The binder covered a surface of peptidoglycan-recognition protein made mostly of loops, together with one side of a helix. This hymenopteran target offered histidine, tyrosine and tryptophan rings, exposed backbone groups and scattered charges. All structures and binding effects described here were predicted by computation, and none was measured in a laboratory.

The target sequence was: MTLMWASSKIYLVAALCFSLFNFSNAVSFTDCPNIIERSQWGAKRWKEVNYLVTPLLYVIIHHTATPECNSFSSCADIVKNIQKYHMNDLKWFDIGHSFMIGGDGNVYEGTGWSMEGAHTYGYNKKSISIAFIGNYQHSYRNSTVEINIEKIPTEASLIAARDLIECGKSQGYLRQNVKVIGARQVTSTLSPGDQLYARVQTWPEWTAIAK

The starting minibinder, 66 residues long, was: MTDEEIKEELKDFKSAEEYIDFLRVQYYLVVNNGDYQNPESEERAKELKQILKDEEFIEELYEMKN

Predicted structure:
Amino acid sequence: MTLMWASSKIYLVAALCFSLFNFSNAVSFTDCPNIIERSQWGAKRWKEVNYLVTPLLYVIIHHTATPECNSFSSCADIVKNIQKYHMNDLKWFDIGHSFMIGGDGNVYEGTGWSMEGAHTYGYNKKSISIAFIGNYQHSYRNSTVEINIEKIPTEASLIAARDLIECGKSQGYLRQNVKVIGARQVTSTLSPGDQLYARVQTWPEWTAIAK
Amino acid sequence: MTDEEIKEELKDFKSAEEYIDFLRVQYYLVVNNGDYQNPESEERAKELKQILKDEEFIEELYEMKN
Repeated sequence: MTLMWASSKIYLVAALCFSLFNFSNAVSFTDCPNIIERSQWGAKRWKEVNYLVTPLLYVIIHHTATPECNSFSSCADIVKNIQKYHMNDLKWFDIGHSFMIGGDGNVYEGTGWSMEGAHTYGYNKKSISIAFIGNYQHSYRNSTVEINIEKIPTEASLIAARDLIECGKSQGYLRQNVKVIGARQVTSTLSPGDQLYARVQTWPEWTAIAK
Repeated sequence: MTDEEIKEELKDFKSAEEYIDFLRVQYYLVVNNGDYQNPESEERAKELKQILKDEEFIEELYEMKN
């Protein structure tokens, strides 16, 4: 038997393995947005945790009703303040949201993919939340002051949310047929606000079934 | 919360109305997660409800932000 004959067979097997390996790595790397980990924004450690069973059935879209932010520094400060409010004022074990998204296009890790959040009654065990930083409820009235505010989410934040959902599907955290809903569809709230809700309703995963 | 703590939080908002809307969101968030939380969370929900119904306090917030 010639050395050429054995070399030819070895090369074909090696080329196939190399192609499969490269494809797998590329898909994993390119599917996920930049996620700012808890330590990067200065999270306090959770007090207690329950773990989720993945893949999850729902993504619940919220807004924080805080001021907006357009930089890492300002967004990180807002996320720290939300966690402080949830833990100190609401007496919770951690920040309630799974992920928060700033107008800067960064995703801020809350409870993440694996820890049960506190965001949506009846859905916390079977979903993650994505809370957009800001208030996207247009005009409303109160007893003393009429306010007409129109607020539109940034395209960077909307793209980041879309990328995060695709990341969740490709990594096995979300079902391929995951359903996306606004919190207002299933709880007594205006969240995620009219302007953001209108955009969420255009997403392919959006469903009205909770109604 | 003390008046001083509220005044400090209010600084981060453009208006008293935006701060009141933030408090409403926090109220709805806690009442919609009672099955997750401890008794202290339920007590805080009652406090937020009273704050949001207190027209004199709400009027005071508008004066603080003037």

The binder made most of its contacts through its second helix, the following loop and its third helix. Each variant was built from the incumbent, the best design up to that point.

Val25Ile lengthened a second-helix side chain that rested against target Ala65. In the prediction, the mutation seemed to hurt binding, and it was dropped. The variant could not be placed reliably on the target, so crowding by the added carbon was only a possible explanation.

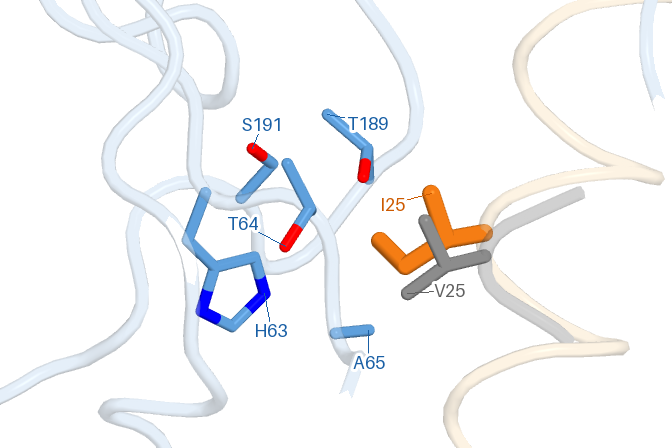
Val25Ile near target His63, Ala65 and Thr189, with the old side chain gray, the new one orange and target residues blue. Throughout, dashed lines are the polar contacts of just the one model drawn; a bond that most other predictions lack is treated as absent in the text.

Glu18Asp shortened a second-helix residue that formed a salt bridge with target Lys151. Predicted engagement of the target intensified, and the variant became the incumbent. Aspartate kept the salt bridge and added a hydrogen bond to target Asn135, although binder Arg44 lost its packing against target Asp89 and Leu90. The shorter side chain probably held its carboxylate within reach of both partners.

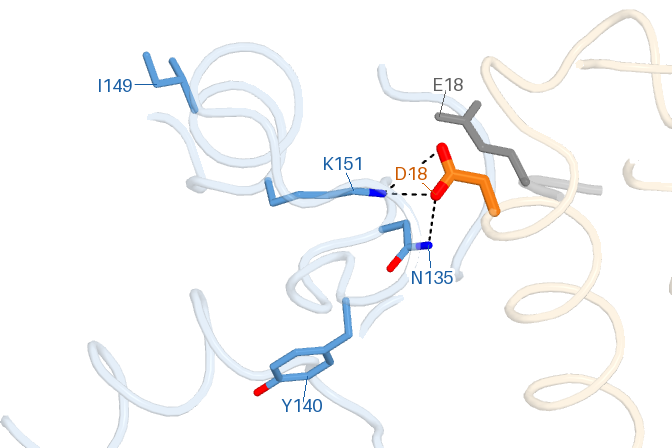
Glu18Asp beside target Asn135 and Lys151.

Gln26Met replaced a second-helix amide that lay against target Tyr85 and hydrogen-bonded to His86. The mutation was expected to lower affinity sharply and was rejected. Methionine still touched Tyr85 but made no bond to His86. Elsewhere, binder Arg44 lost a salt bridge to target Asp89, and binder Tyr36 left target Ala118. A nonpolar side chain may have been poorly suited to this partly polar site.

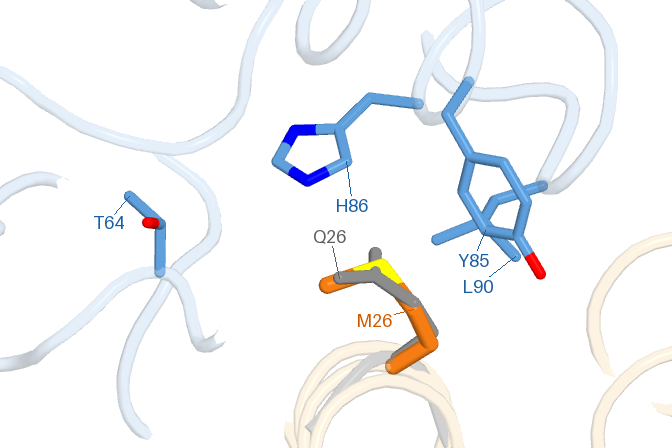
Gln26Met beside target Tyr85, His86 and Leu90.

Arg44Asn, in the third helix, removed an arginine that hydrogen-bonded to target Tyr85 and paired with Asp89. It appeared to weaken modelled binding, so the incumbent stood. Asparagine instead touched target Leu90 and bonded to its backbone, while binder Asp18 lost its bond to target Asn135. The short, neutral amide probably could not substitute for arginine's reach and charge.

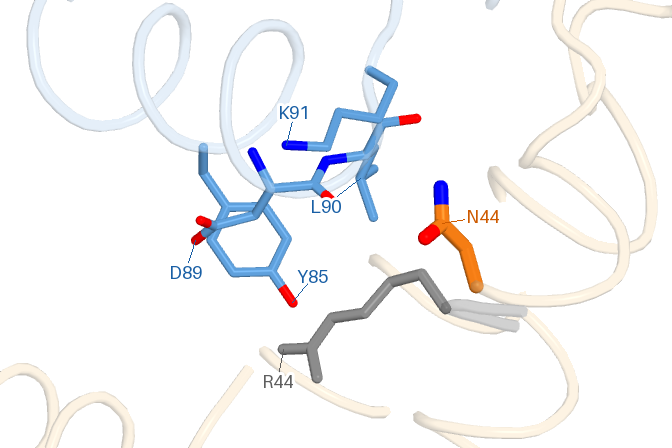
Arg44Asn with target Tyr85, Asp89 and Leu90.

Asp21Ser/Tyr36Phe/Glu40Asp altered three sites. In the second helix, Asp21 had hydrogen-bonded to target Asn135; in the loop, Tyr36 had bonded to target Glu116 and touched Ala118; and in the third helix, Glu40 had leaned on target Lys91. Computed engagement waned, and the variant was set aside. Serine only grazed the target, phenylalanine stayed in contact without the hydrogen bond, and aspartate still met Lys91. The lost hydrogen bonds were a plausible cause, but no single mutation could be blamed.

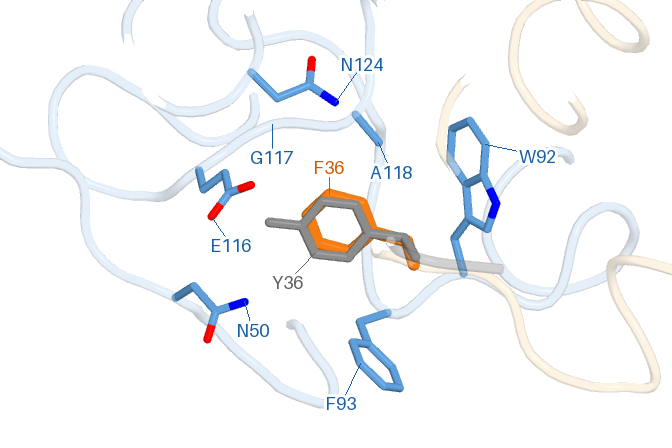
Tyr36Phe among target Trp92, Glu116, Gly117 and Ala118.

Asn33Glu/Glu40His/Tyr62Phe changed a loop asparagine that nestled against target Trp92, Ala118 and His119 and hydrogen-bonded to Asn124 and the His119 backbone. Binder Glu40 had touched target Lys91, and Tyr62, in the binder's fourth helix, had touched target Arg141. The combination was expected to reduce affinity greatly and was discarded. No dependable bound arrangement emerged. Glutamate lacks asparagine's hydrogen-bond donor and might have disrupted the loop's contacts, but its effect was not isolated.

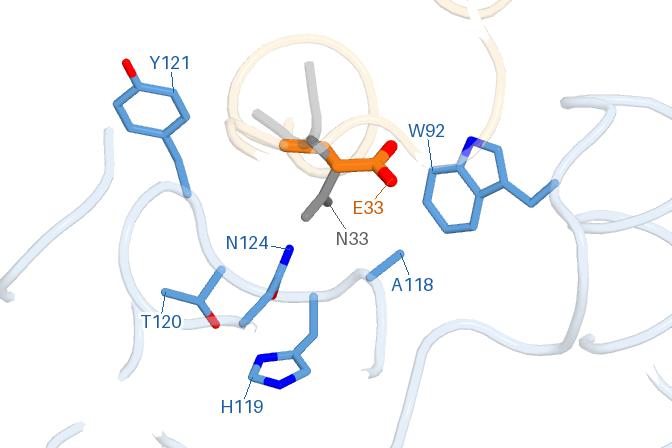
Asn33Glu among target Trp92, Ala118, His119 and Asn124.

Tyr28Asp put a small acid in place of a second-helix ring that lay over target Ser188 and Thr189. The mutation seemed to help predicted binding and was carried forward. Aspartate remained against Thr189 and now hydrogen-bonded to it, while binder Asp21 gained packing against target Asn135. This hydroxyl-rich target loop apparently suited a compact hydrogen-bond acceptor better than an aromatic ring.

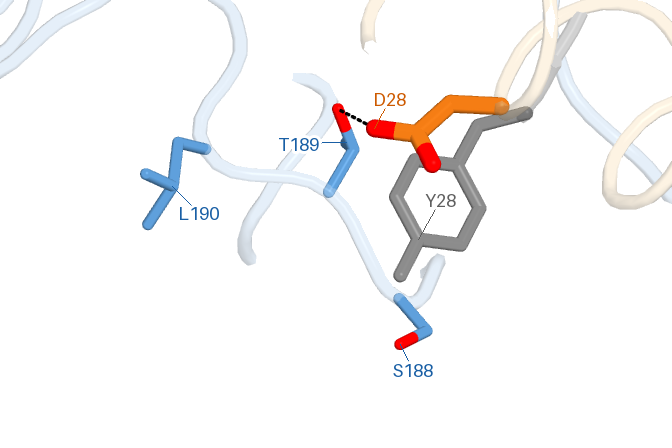
Tyr28Asp beside target Ser188, Thr189 and Leu190.

Gln26Glu exchanged the amide contacting target Tyr85 and His86 for an acid of similar shape. Modelled engagement persisted essentially unchanged, and the incumbent kept glutamine. Glutamate touched Tyr85 without bonding to His86, while binder Ser41 gained a hydrogen bond to target Trp92. Because both glutamate and methionine gave up the His86 bond, its loss alone could not explain the methionine result. Polarity, or the shifts in other contacts, may have mattered more.

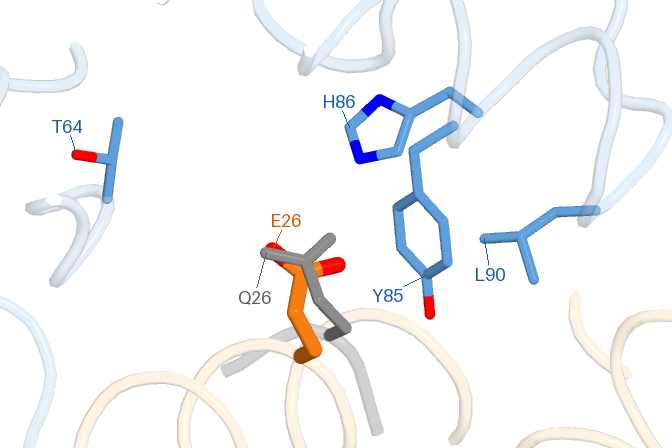
Gln26Glu with target Tyr85, His86 and Leu90.

Gln37Met changed a loop residue that had no lasting contact with the target. It was expected to leave affinity intact and was not adopted. Methionine found no steady partner either, which probably explained the tolerance.

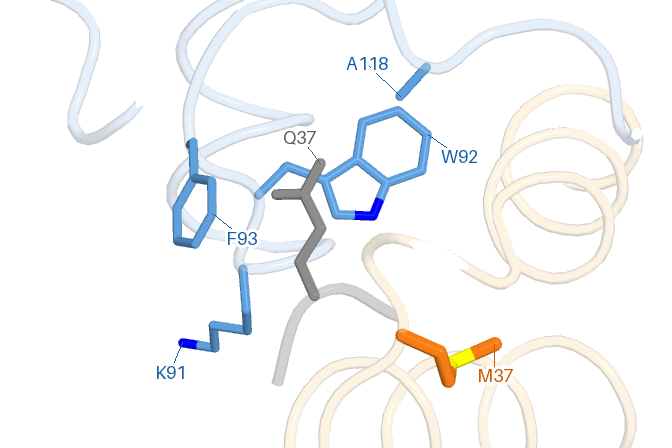
Gln37Met with target Lys91, Trp92 and Phe93.

Glu17Gln neutralized a second-helix residue that hydrogen-bonded to target Ser139 and the backbone of Arg141. The mutation seemed not to matter for computed binding, and glutamate stayed. Glutamine lost both bonds and simply rested against Arg141, suggesting that they had contributed little net stability.

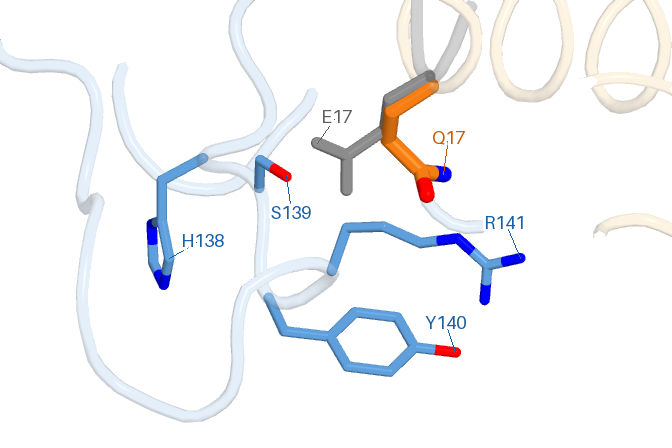
Glu17Gln near target Ser139, Tyr140 and Arg141.

Gly34Pro replaced a loop glycine that only brushed target Tyr121. Predicted engagement strengthened, and proline entered the incumbent. Its ring packed against Tyr121, binder Tyr36 formed hydrogen bonds to target Glu116 and the Gly117 backbone, and binder Ser41 met target Leu90. Proline probably both supplied a nonpolar surface for the aromatic ring and restricted the loop to a useful conformation.

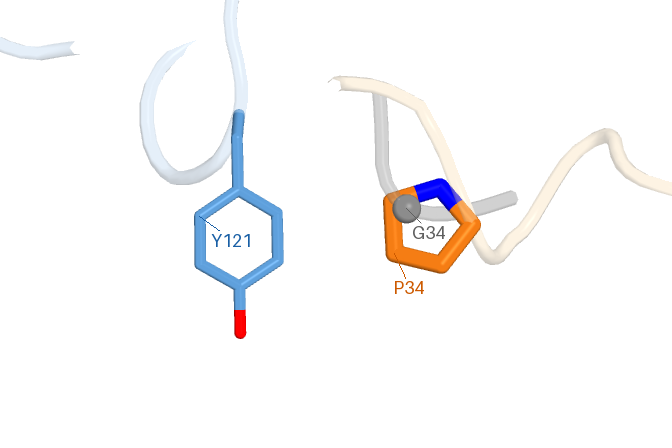
Gly34Pro beside target Tyr121.

Tyr36Lys/Asn38Thr/Phe57Lys combined two loop mutations with one in the fourth helix. Binder Tyr36 had lain against target Trp92 and Ala118 while bonding to Glu116 and Gly117. Binder Asn38 had only skimmed target residues 90 to 92, and binder Phe57 had made no steady contact. The set was expected to raise affinity and was retained whole. Lys36 formed a salt bridge with Glu116, kept touching Ala118 and bonded through its backbone to Trp92. Thr38 hydrogen-bonded to the backbone of target Leu90 and touched Lys91, whereas binder Lys57 found no partner. Either loop mutation could have helped, but the individual contributions were not separated.

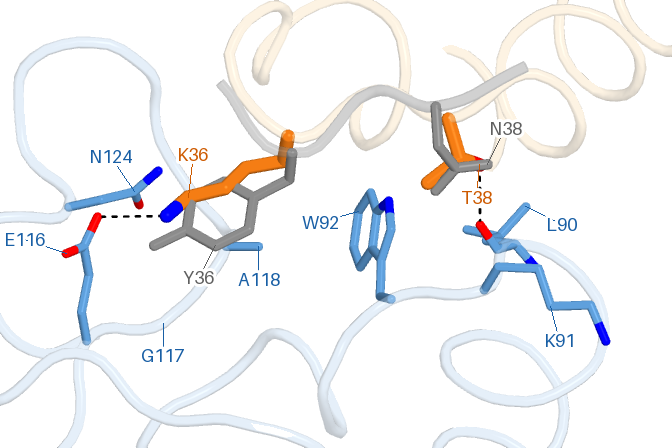
Tyr36Lys and Asn38Thr among target Leu90, Lys91, Trp92 and Glu116.

Asp21Leu placed a hydrophobic side chain where aspartate had touched and hydrogen-bonded to target Asn135. It appeared to make little difference to predicted binding, and the incumbent was unchanged. Leucine settled against target Gln137, binder Ile20 met target Tyr140, and binder Glu55 and Glu59 formed salt bridges with target Arg141. These gains may have offset the lost bond.

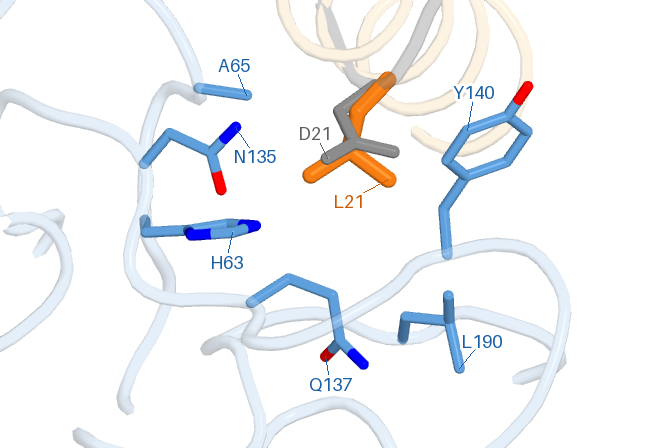
Asp21Leu near target Asn135, Gln137 and Tyr140.

Phe22Leu removed a second-helix ring that sat against target Ala65 and Thr66. Computed engagement held steady, and phenylalanine was kept. Leucine reached the same residues, suggesting that this site needed hydrophobic contact more than an aromatic ring.

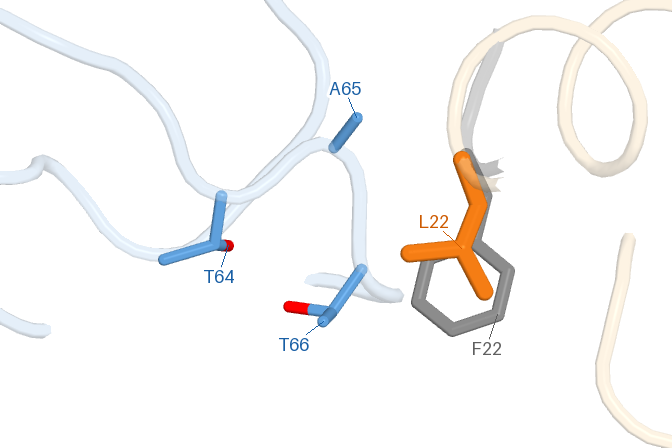
Phe22Leu beside target Thr64, Ala65 and Thr66.

Glu40Ala truncated a third-helix side chain lying against target Leu90 and Lys91. Affinity was expected to remain about the same, and the mutation was not taken up. Alanine preserved both contacts, so the carboxylate had probably added little despite the neighboring lysine.

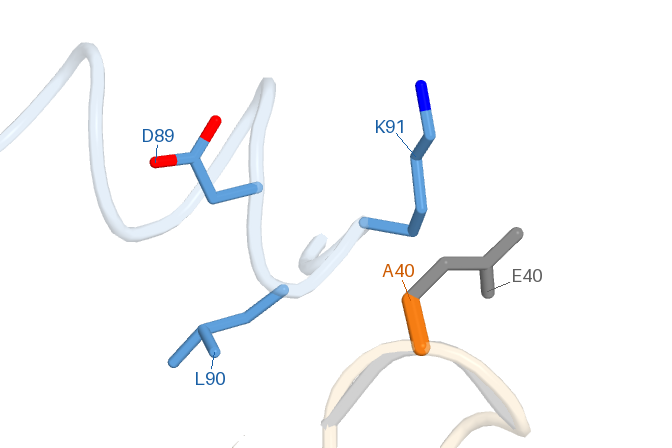
Glu40Ala beside target Asp89, Leu90 and Lys91.

The best design overall carried Glu18Asp/Tyr28Asp/Gly34Pro/Tyr36Lys/Asn38Thr/Phe57Lys. It was predicted to bind far better than the start, and its interface was modelled with confidence.

Its sequence was: MTDEEIKEELKDFKSAEDYIDFLRVQYDLVVNNPDKQTPESEERAKELKQILKDEEKIEELYEMKN

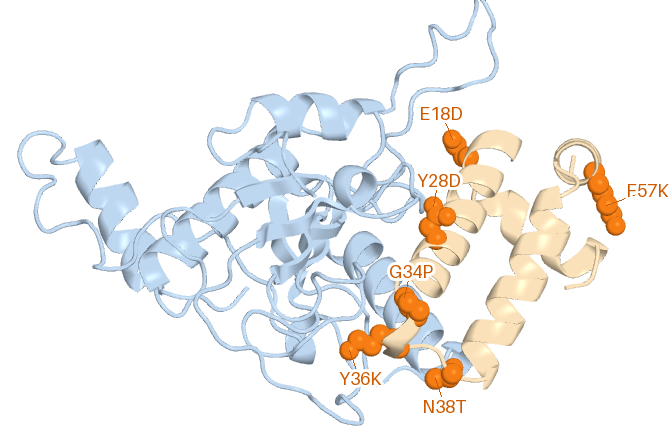
The whole final complex, with the target pale blue, the binder pale orange and the side chains that differ from the start as orange spheres.

Taken together, the predictions favored a second helix with short acids flanking a hydrophobic patch. Binder Asp18 served target Asn135 and Lys151, and binder Asp28 served target Thr189. Between them, target Ala65 accepted phenylalanine or leucine at binder position 22 but was better matched by valine than isoleucine at 25. Facing the target helix, the preferred binder residues were a polar glutamine or glutamate at 26 and a long, positive arginine at 44.

In the binder's loop, the predictions favored proline at 34 against target Tyr121 and, as part of a combination, lysine at 36 near target Glu116 with threonine at 38. Binder Asn32 and Asn33 held the target backbone through hydrogen bonds. The changes to avoid were isoleucine at 25, methionine at 26, asparagine at 44, and the combinations Asp21Ser/Tyr36Phe/Glu40Asp and Asn33Glu/Glu40His/Tyr62Phe. Binder positions 17, 21, 37 and 40 each tolerated the substitution tested there alone, and appeared to leave room for variation.